Student: A histidine lines a pocket in this target, a cupin domain-containing protein from Bacillaceae, and a phenylalanine from an antibody Fv rests against it.

The target: MENIFNLQELMNKFKGSEHSYNEFFNTSSMSVGIYELKAGEIDTQQPHTEDELYFIISGESQMFVGENHFTVKDGSFVFVEKNVKHQFYDIKKDLTVIVIFSPAEYTLAK

The starting Fv: VH: QVQLVESGGGLVKPGGSLRLSCVSSGFTFSNYLMSWVRQAPGGGLEWVANIYLPDDDKYYVDSVKGRFTSSRDNTKNSLFLQLNSLRAEDTGIYYCTRLKNNDYNWGQGTLVTVSS VL: DVVLTQSPLSLPVILGQPASISCRSSQSLVYKFGQNILNWFQQRPGQSPRRLIYKASNRDSGVPERFSGSGSGTDFTLEISRVEAEDVGIYYCMQTLDDSKTFGQGTKVEIK

The two are predicted to dock like this:
Amino acid sequence: MENIFNLQELMNKFKGSEHSYNEFFNTSSMSVGIYELKAGEIDTQQPHTEDELYFIISGESQMFVGENHFTVKDGSFVFVEKNVKHQFYDIKKDLTVIVIFSPAEYTLAK
Amino acid sequence: QVQLVESGGGLVKPGGSLRLSCVSSGFTFSNYLMSWVRQAPGGGLEWVANIYLPDDDKYYVDSVKGRFTSSRDNTKNSLFLQLNSLRAEDTGIYYCTRLKNNDYNWGQGTLVTVSS
Amino acid sequence: DVVLTQSPLSLPVILGQPASISCRSSQSLVYKFGQNILNWFQQRPGQSPRRLIYKASNRDSGVPERFSGSGSGTDFTLEISRVEAEDVGIYYCMQTLDDSKTFGQGTKVEIK
């Protein structure tokens, strides 16, 4: 199991990926990945069954979590409780986001 | 400006071999997934091979496994496809492509004709 | 392998009229975060393919607004709201869920 990850190396690895979300760490207690959306793109995500912590590496966007609406930018942390609706919208600058699930993504899904 | 230029196509008999080249410019070649896609005379498109970061991972469609080998030379910004044991069904236009964060750049293609 | 089935395979159109192309997948194309990993490509006569739509409904840069994509899961649609002469060509859907990328058969759009 790897204990250290470098953001620049991960970003370089994922430049060739065709997916918006690329997981780089998964254990029974958590999973972590990088989520990327282009400016003007529609975020189609649905509620997850796990708690999530989002960290905005770079970008600028509106976001809602449940009924709460706010702006996110470089350095923003956003907590999303399991099963709560949430989406980025009005993406003004390309988003690069670290997403941490606890427990690992879809562990609690049926 | 991104450019991809394929070469090495031609007429070859069944069982023969060809080597295709794709020379690229306008981007940092070594950091991108490169692919080969072929188009049959009837227009059908088939994704033939993916070549990731320098020789780490490669994908080949089942119809060409064991016969085709792709490689890259990052010092020459070049992608290669070795076509062995060619069959009539391999006839088509072969494109190289570059993937960049949900974008595809295509070359103009090189024609491979497999006929007796 | 994911099989994509396009309908129709031949689509004669009238300039200025709408056109619609369907793509059906043998399995769901929903990826993480609800993203439908389906692309639409256009190939004009004598040219290489060009991407029009990514993630089912997002127009690529420089693609005219008359092109739109919709659908989710296994059923997707490309629409041209008002066909122009330059829209003649073959249209392909393509999935990129994993390394084995597959295309639909293509739909030839031609002017009546």

How should I read the results?

Tutor: Every structure and binding effect here comes from calculation, with no measurement behind it. Numbering runs sequentially along each chain. Binder residues are marked heavy or light, and unmarked ones are the target's. Each mutant is compared with the parent, the best design so far.

Student: What does heavy L99Y do? This CDR-H3 leucine lies against Gly16, Ser17 and Glu18.

Tutor: It gives a predicted gain and is carried forward. Tyrosine keeps those contacts and hydrogen-bonds to the Ser17 backbone, so it probably suits this polar loop better.

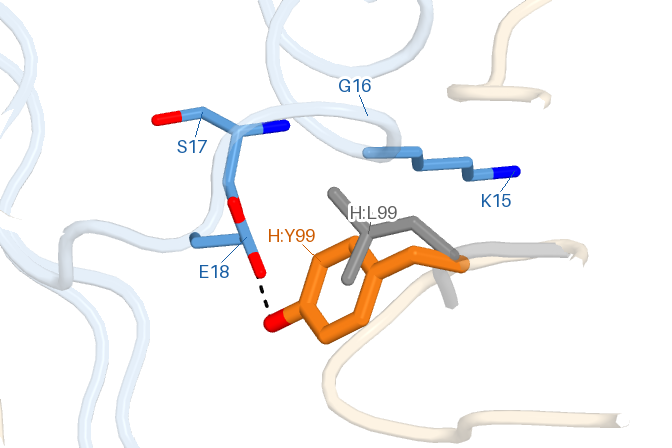
Heavy L99Y beside Gly16, Ser17 and Glu18, with the old side chain gray, the new one orange and target residues blue. Dashes in these pictures mark polar contacts in a single prediction; only those that persist from model to model count as bonds in the text.

Student: And light Y54M, at a framework tyrosine touching Glu41?

Tutor: That comes out behind in the prediction. Methionine still touches Glu41, but light Phe33 loses its backbone bond with Gln45, suggesting a shifted fit.

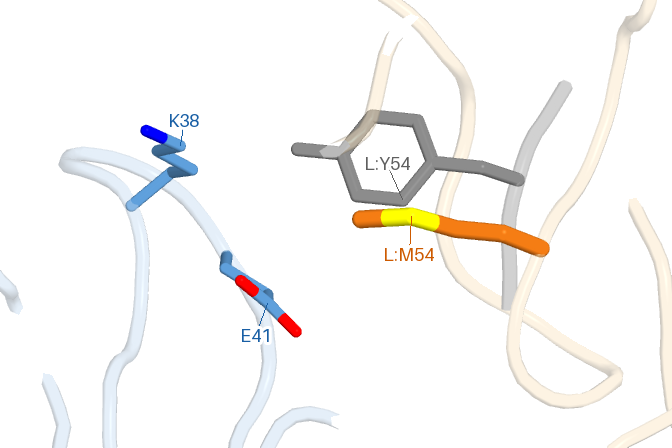
Light Y54M near Lys38 and Glu41.

Student: Light Gln35, in CDR-L1, hydrogen-bonds to Ser20 and Thr44. What about Q35E?

Tutor: The score is essentially unchanged, so the parent stays. Glutamate keeps the Ser20 bonds, apparently enough despite losing Thr44 and sitting near the like-charged Glu41.

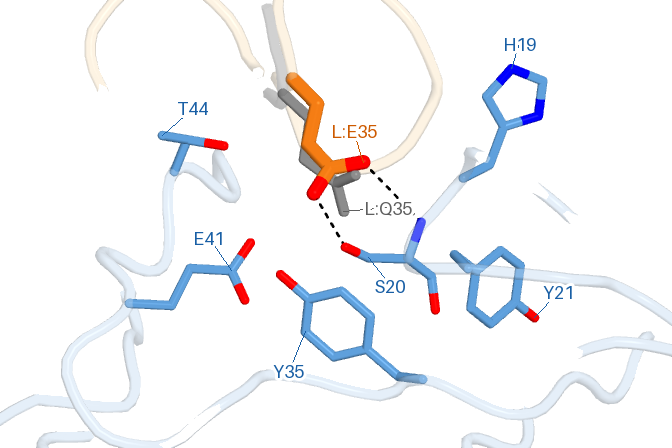
Light Q35E with Ser20, Glu41 and Thr44.

Student: Light I37M changes a CDR-L1 isoleucine resting on His19.

Tutor: This mutant is superior by the score and becomes the parent. Methionine rests on His19 too. Its flexible chain may fit better, though the contacts don't explain the gain.

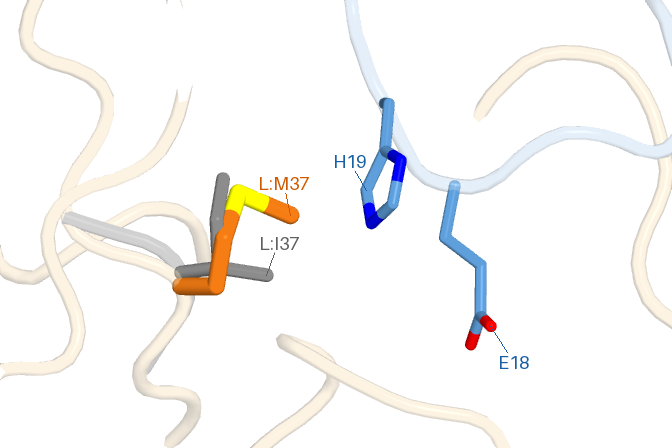
Light I37M beside Glu18 and His19.

Student: Light Phe33 is the CDR-L1 residue in the pocket, among Tyr21, Tyr35, Gln45, His48, Val99 and Phe101. Its backbone bonds to Thr44 and Gln45. How does F33Y fare?

Tutor: It brings a large predicted loss. The ring keeps its neighbours, but the Thr44 bond goes. The pocket may have little room for a hydroxyl.

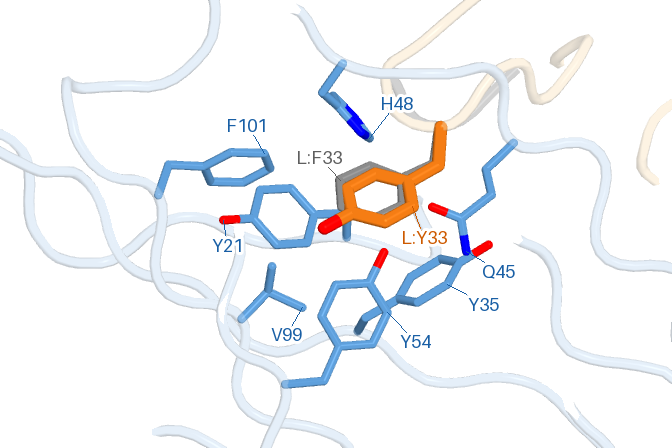
Light F33Y among Tyr21, Tyr35, His48 and Phe101.

Student: And light F33T, in the same pocket?

Tutor: It is far inferior by the score, and the complex cannot be placed reliably. Threonine is presumably too short to fill the space.

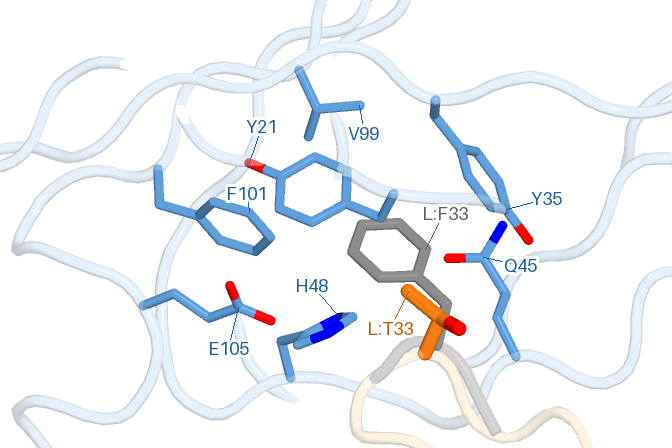
Light F33T with Tyr21, Tyr35, Val99 and Phe101.

Student: What about serine there, light F33S?

Tutor: It falls far behind in the prediction, again with an uncertain binding arrangement. A small polar side chain probably leaves the hydrophobic walls uncovered.

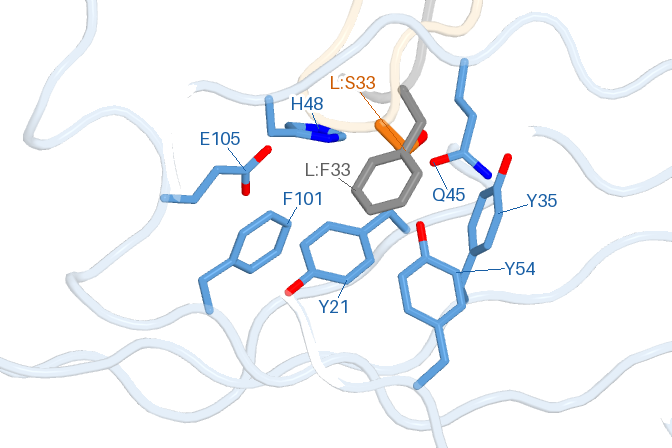
Light F33S with Tyr21, Tyr35, His48 and Phe101.

Student: Light Asn58, in CDR-L2, hydrogen-bonds to the Ile42 backbone. What happens with N58D?

Tutor: There is a predicted loss, and aspartate holds no lasting contact. It cannot donate a hydrogen bond as the amide can, which may be why.

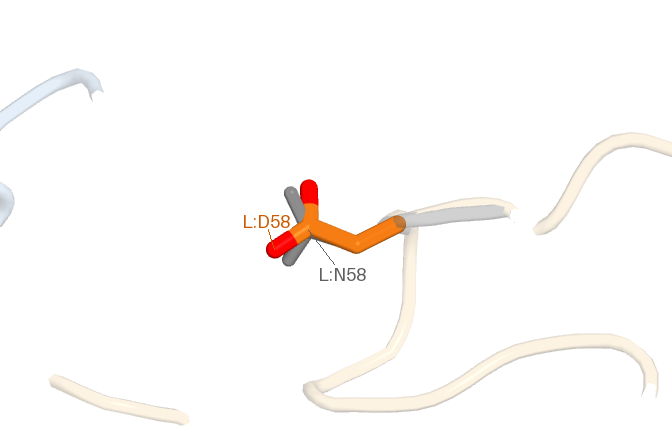
Light N58D, with the old binder laid onto the new pose and no target residue close enough to draw.

Student: Light K101N replaces a CDR-L3 lysine that forms a salt bridge with Glu18.

Tutor: The predicted loss is large. Asparagine no longer engages the target, and two heavy-chain contacts with Lys15 disappear. The charge pair likely steadies this whole stretch.

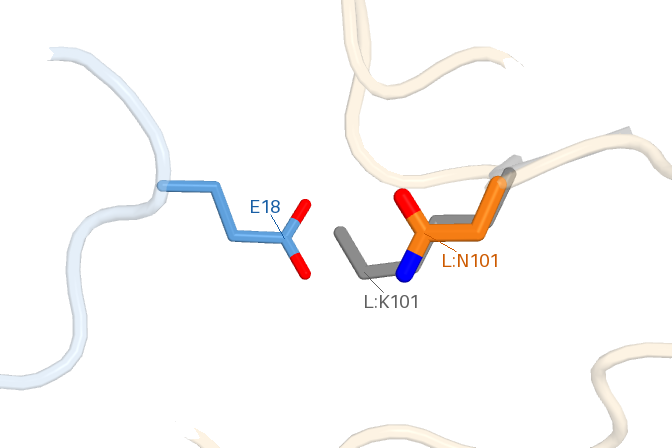
Light K101N with Glu18.

Student: How about light F33H, swapping the pocket's phenyl ring for imidazole?

Tutor: It comes out far behind in the prediction. Histidine hydrogen-bonds to His48 but loses Val99 and Thr44. Together, these substitutions suggest that the pocket prefers a full-sized, nonpolar ring.

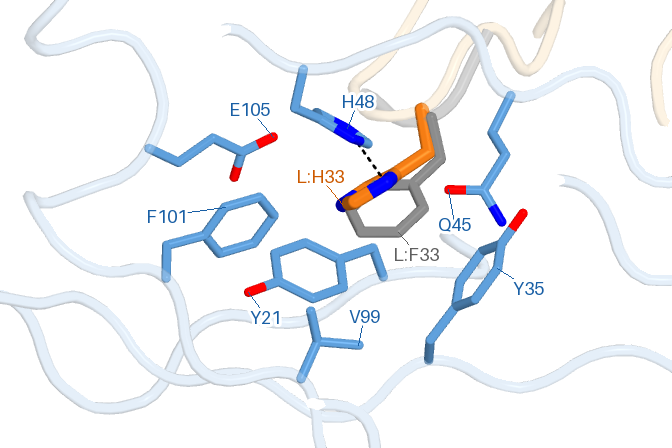
Light F33H among Tyr21, His48, Val99 and Phe101.

Student: Take heavy Y99E + light Y31A. The first tyrosine covers Gly16 through Glu18, and the second, in CDR-L1, contacts His19.

Tutor: The pair is far inferior by the score. Glutamate sits near Glu18, and alanine only grazes His19. Repulsion and lost packing could both contribute, but this mutant cannot separate them.

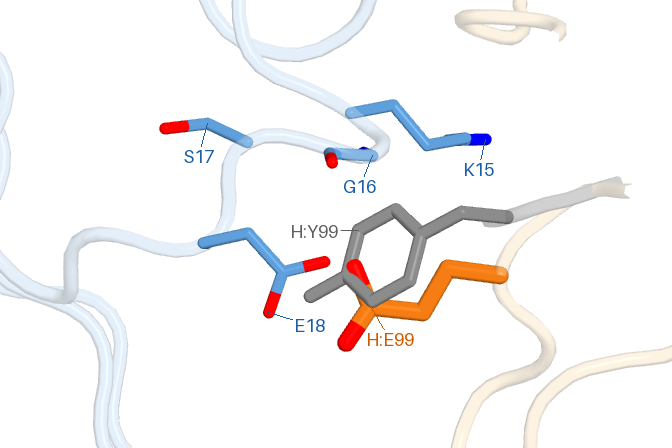
Heavy Y99E beside Gly16, Ser17 and Glu18.

Student: What of heavy Y52R + light T96S? The CDR-H2 tyrosine has no stable contact, while the CDR-L3 threonine touches Glu18 and bonds to His19 through its backbone.

Tutor: Together they come out ahead in the prediction, and both are kept. Arginine bonds to the Gly16 backbone, serine only brushes Glu18 and His19, and light Met37 now reaches Glu18. Neither edit can take the credit alone.

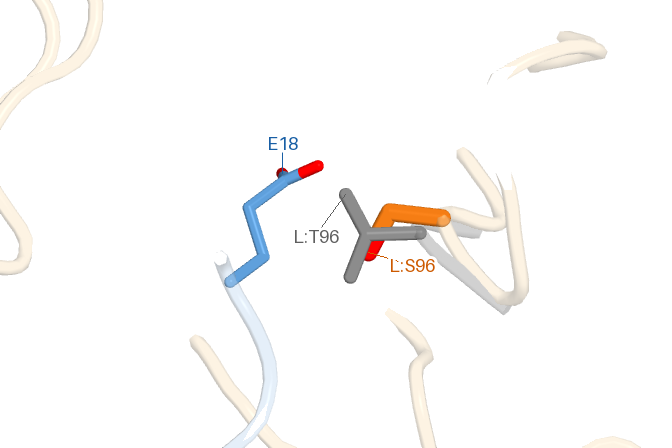
Light T96S beside Glu18.

Student: Light Y54R returns to the framework tyrosine against Glu41.

Tutor: The prediction is about level, so tyrosine stays. Arginine merely skims Lys38 and forms no salt bridge with Glu41. The ring seems dispensable, and the contacts don't clearly explain why methionine fares worse.

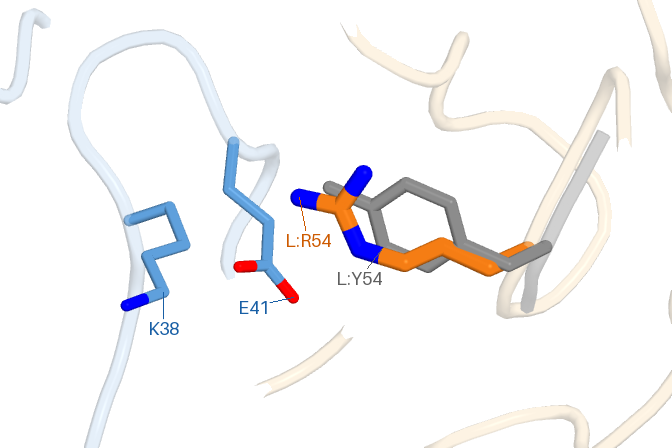
Light Y54R near Lys38 and Glu41.

Student: Heavy Lys100, in CDR-H3, lies against Lys15. What does K100Y do?

Tutor: It yields a predicted gain and joins the parent. Tyrosine keeps the Lys15 contact, while heavy Tyr104 and light Ser96 add contacts with Glu18. Replacing a positive charge beside a lysine with a neutral ring plausibly helps.

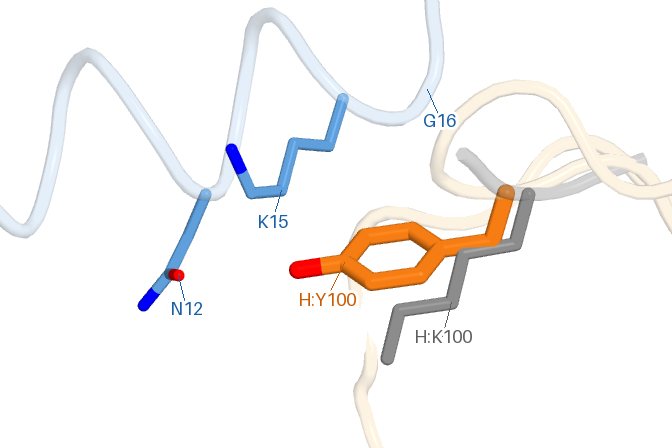
Heavy K100Y with Asn12, Lys15 and Gly16.

Student: And heavy R52S, at the arginine bonded to the Gly16 backbone?

Tutor: The score hardly moves, and arginine stays. Serine makes no regular contact, so that bond appears to add little in this parent.

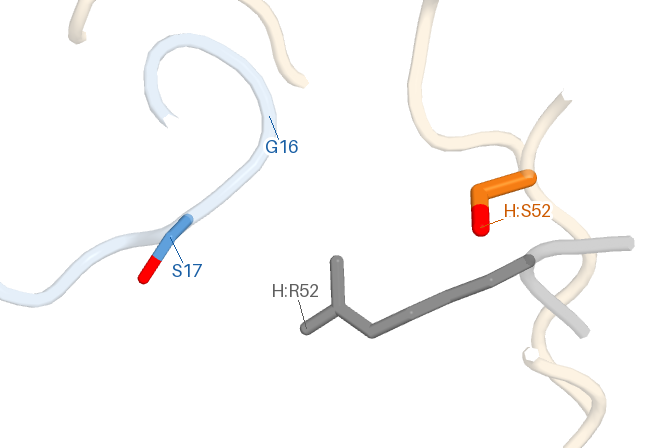
Heavy R52S near Gly16 and Ser17.

Student: Light Ser96 now hydrogen-bonds to Glu18. What about S96V?

Tutor: It is roughly a tie in the prediction, and serine stays. Valine rests against Glu18 while light Asn39 picks up a bond to it, perhaps compensating.

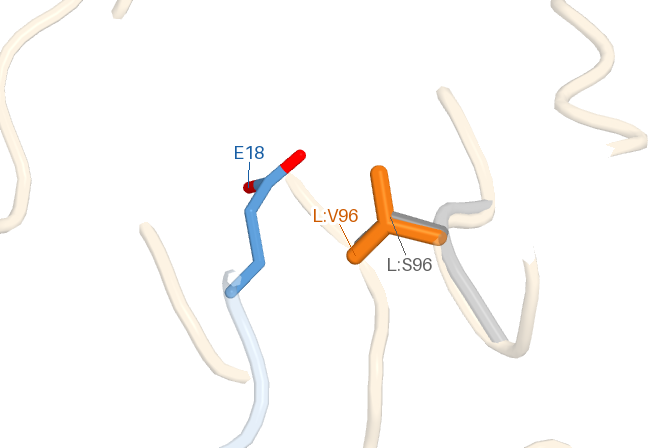
Light S96V beside Glu18.

Student: Light Y31S changes the tyrosine lying on His19.

Tutor: That one is inferior by the score. Serine scarcely reaches His19, and light Phe33 loses Val99 and both backbone bonds. The tyrosine may help position the loop that enters the pocket.

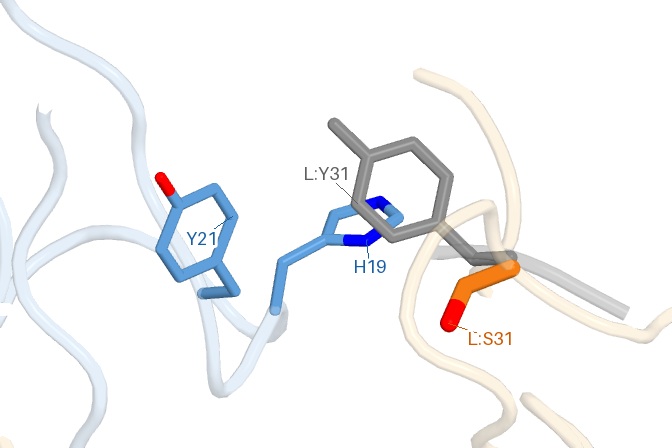
Light Y31S near His19 and Tyr21.

Student: And light Q35E + D60A? The glutamine bonds to Ser20, and the CDR-L2 aspartate has no persistent contact.

Tutor: They bring a predicted loss. Glutamate keeps Ser20 and alanine stays clear of the target, but light Lys55 loses its Glu41 salt bridge and light Asn58 its Ile42 bond. Q35E alone is neutral on an earlier parent, so D60A, the combination or the changed background could be responsible.

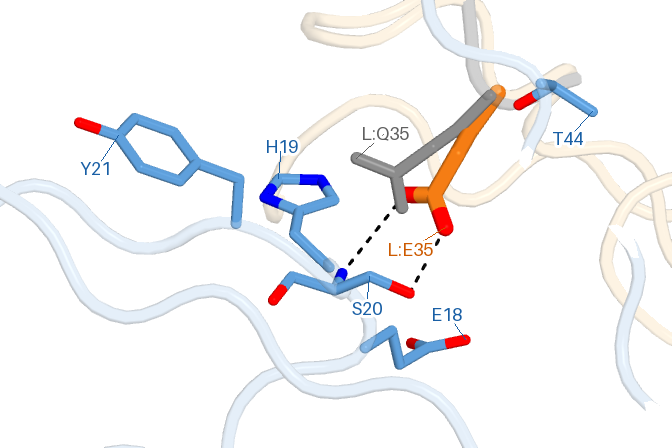
Light Q35E with His19, Ser20 and Thr44.

Student: Which design is best overall?

Tutor: The one with heavy Y52R + L99Y + K100Y and light I37M + T96S. It comes out far ahead of the start in the prediction, with a confidently modelled interface.

Its sequence: VH: QVQLVESGGGLVKPGGSLRLSCVSSGFTFSNYLMSWVRQAPGGGLEWVANIRLPDDDKYYVDSVKGRFTSSRDNTKNSLFLQLNSLRAEDTGIYYCTRYYNNDYNWGQGTLVTVSS VL: DVVLTQSPLSLPVILGQPASISCRSSQSLVYKFGQNMLNWFQQRPGQSPRRLIYKASNRDSGVPERFSGSGSGTDFTLEISRVEAEDVGIYYCMQSLDDSKTFGQGTKVEIK

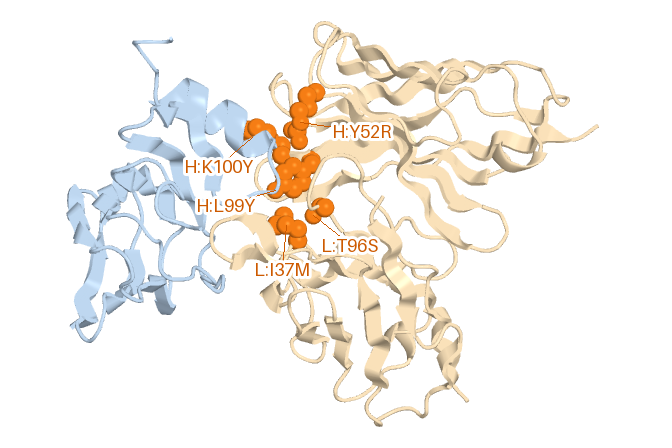
The whole final complex, target pale blue and binder pale orange, with side chains that differ from the start as orange spheres.

Student: So what does this target want from a binder?

Tutor: The predictions favor phenylalanine at light 33, filling the pocket around His48 and Phe101, with its backbone bonded to Thr44 and Gln45. Along the stretch from Lys15 to His19, they favor tyrosines at heavy 99, heavy 100 and light 31, methionine at light 37, and lysine at light 101 to pair with Glu18. Light 58 does better with an amide that can bond to the Ile42 backbone. Heavy 52 and light 96 leave more choice.

They argue against smaller or more polar residues in the pocket, shrinking light 31, removing the charge at light 101, aspartate at light 58 and methionine at light 54. An acid facing Glu18 also looks unfavorable, though that evidence comes from a paired edit.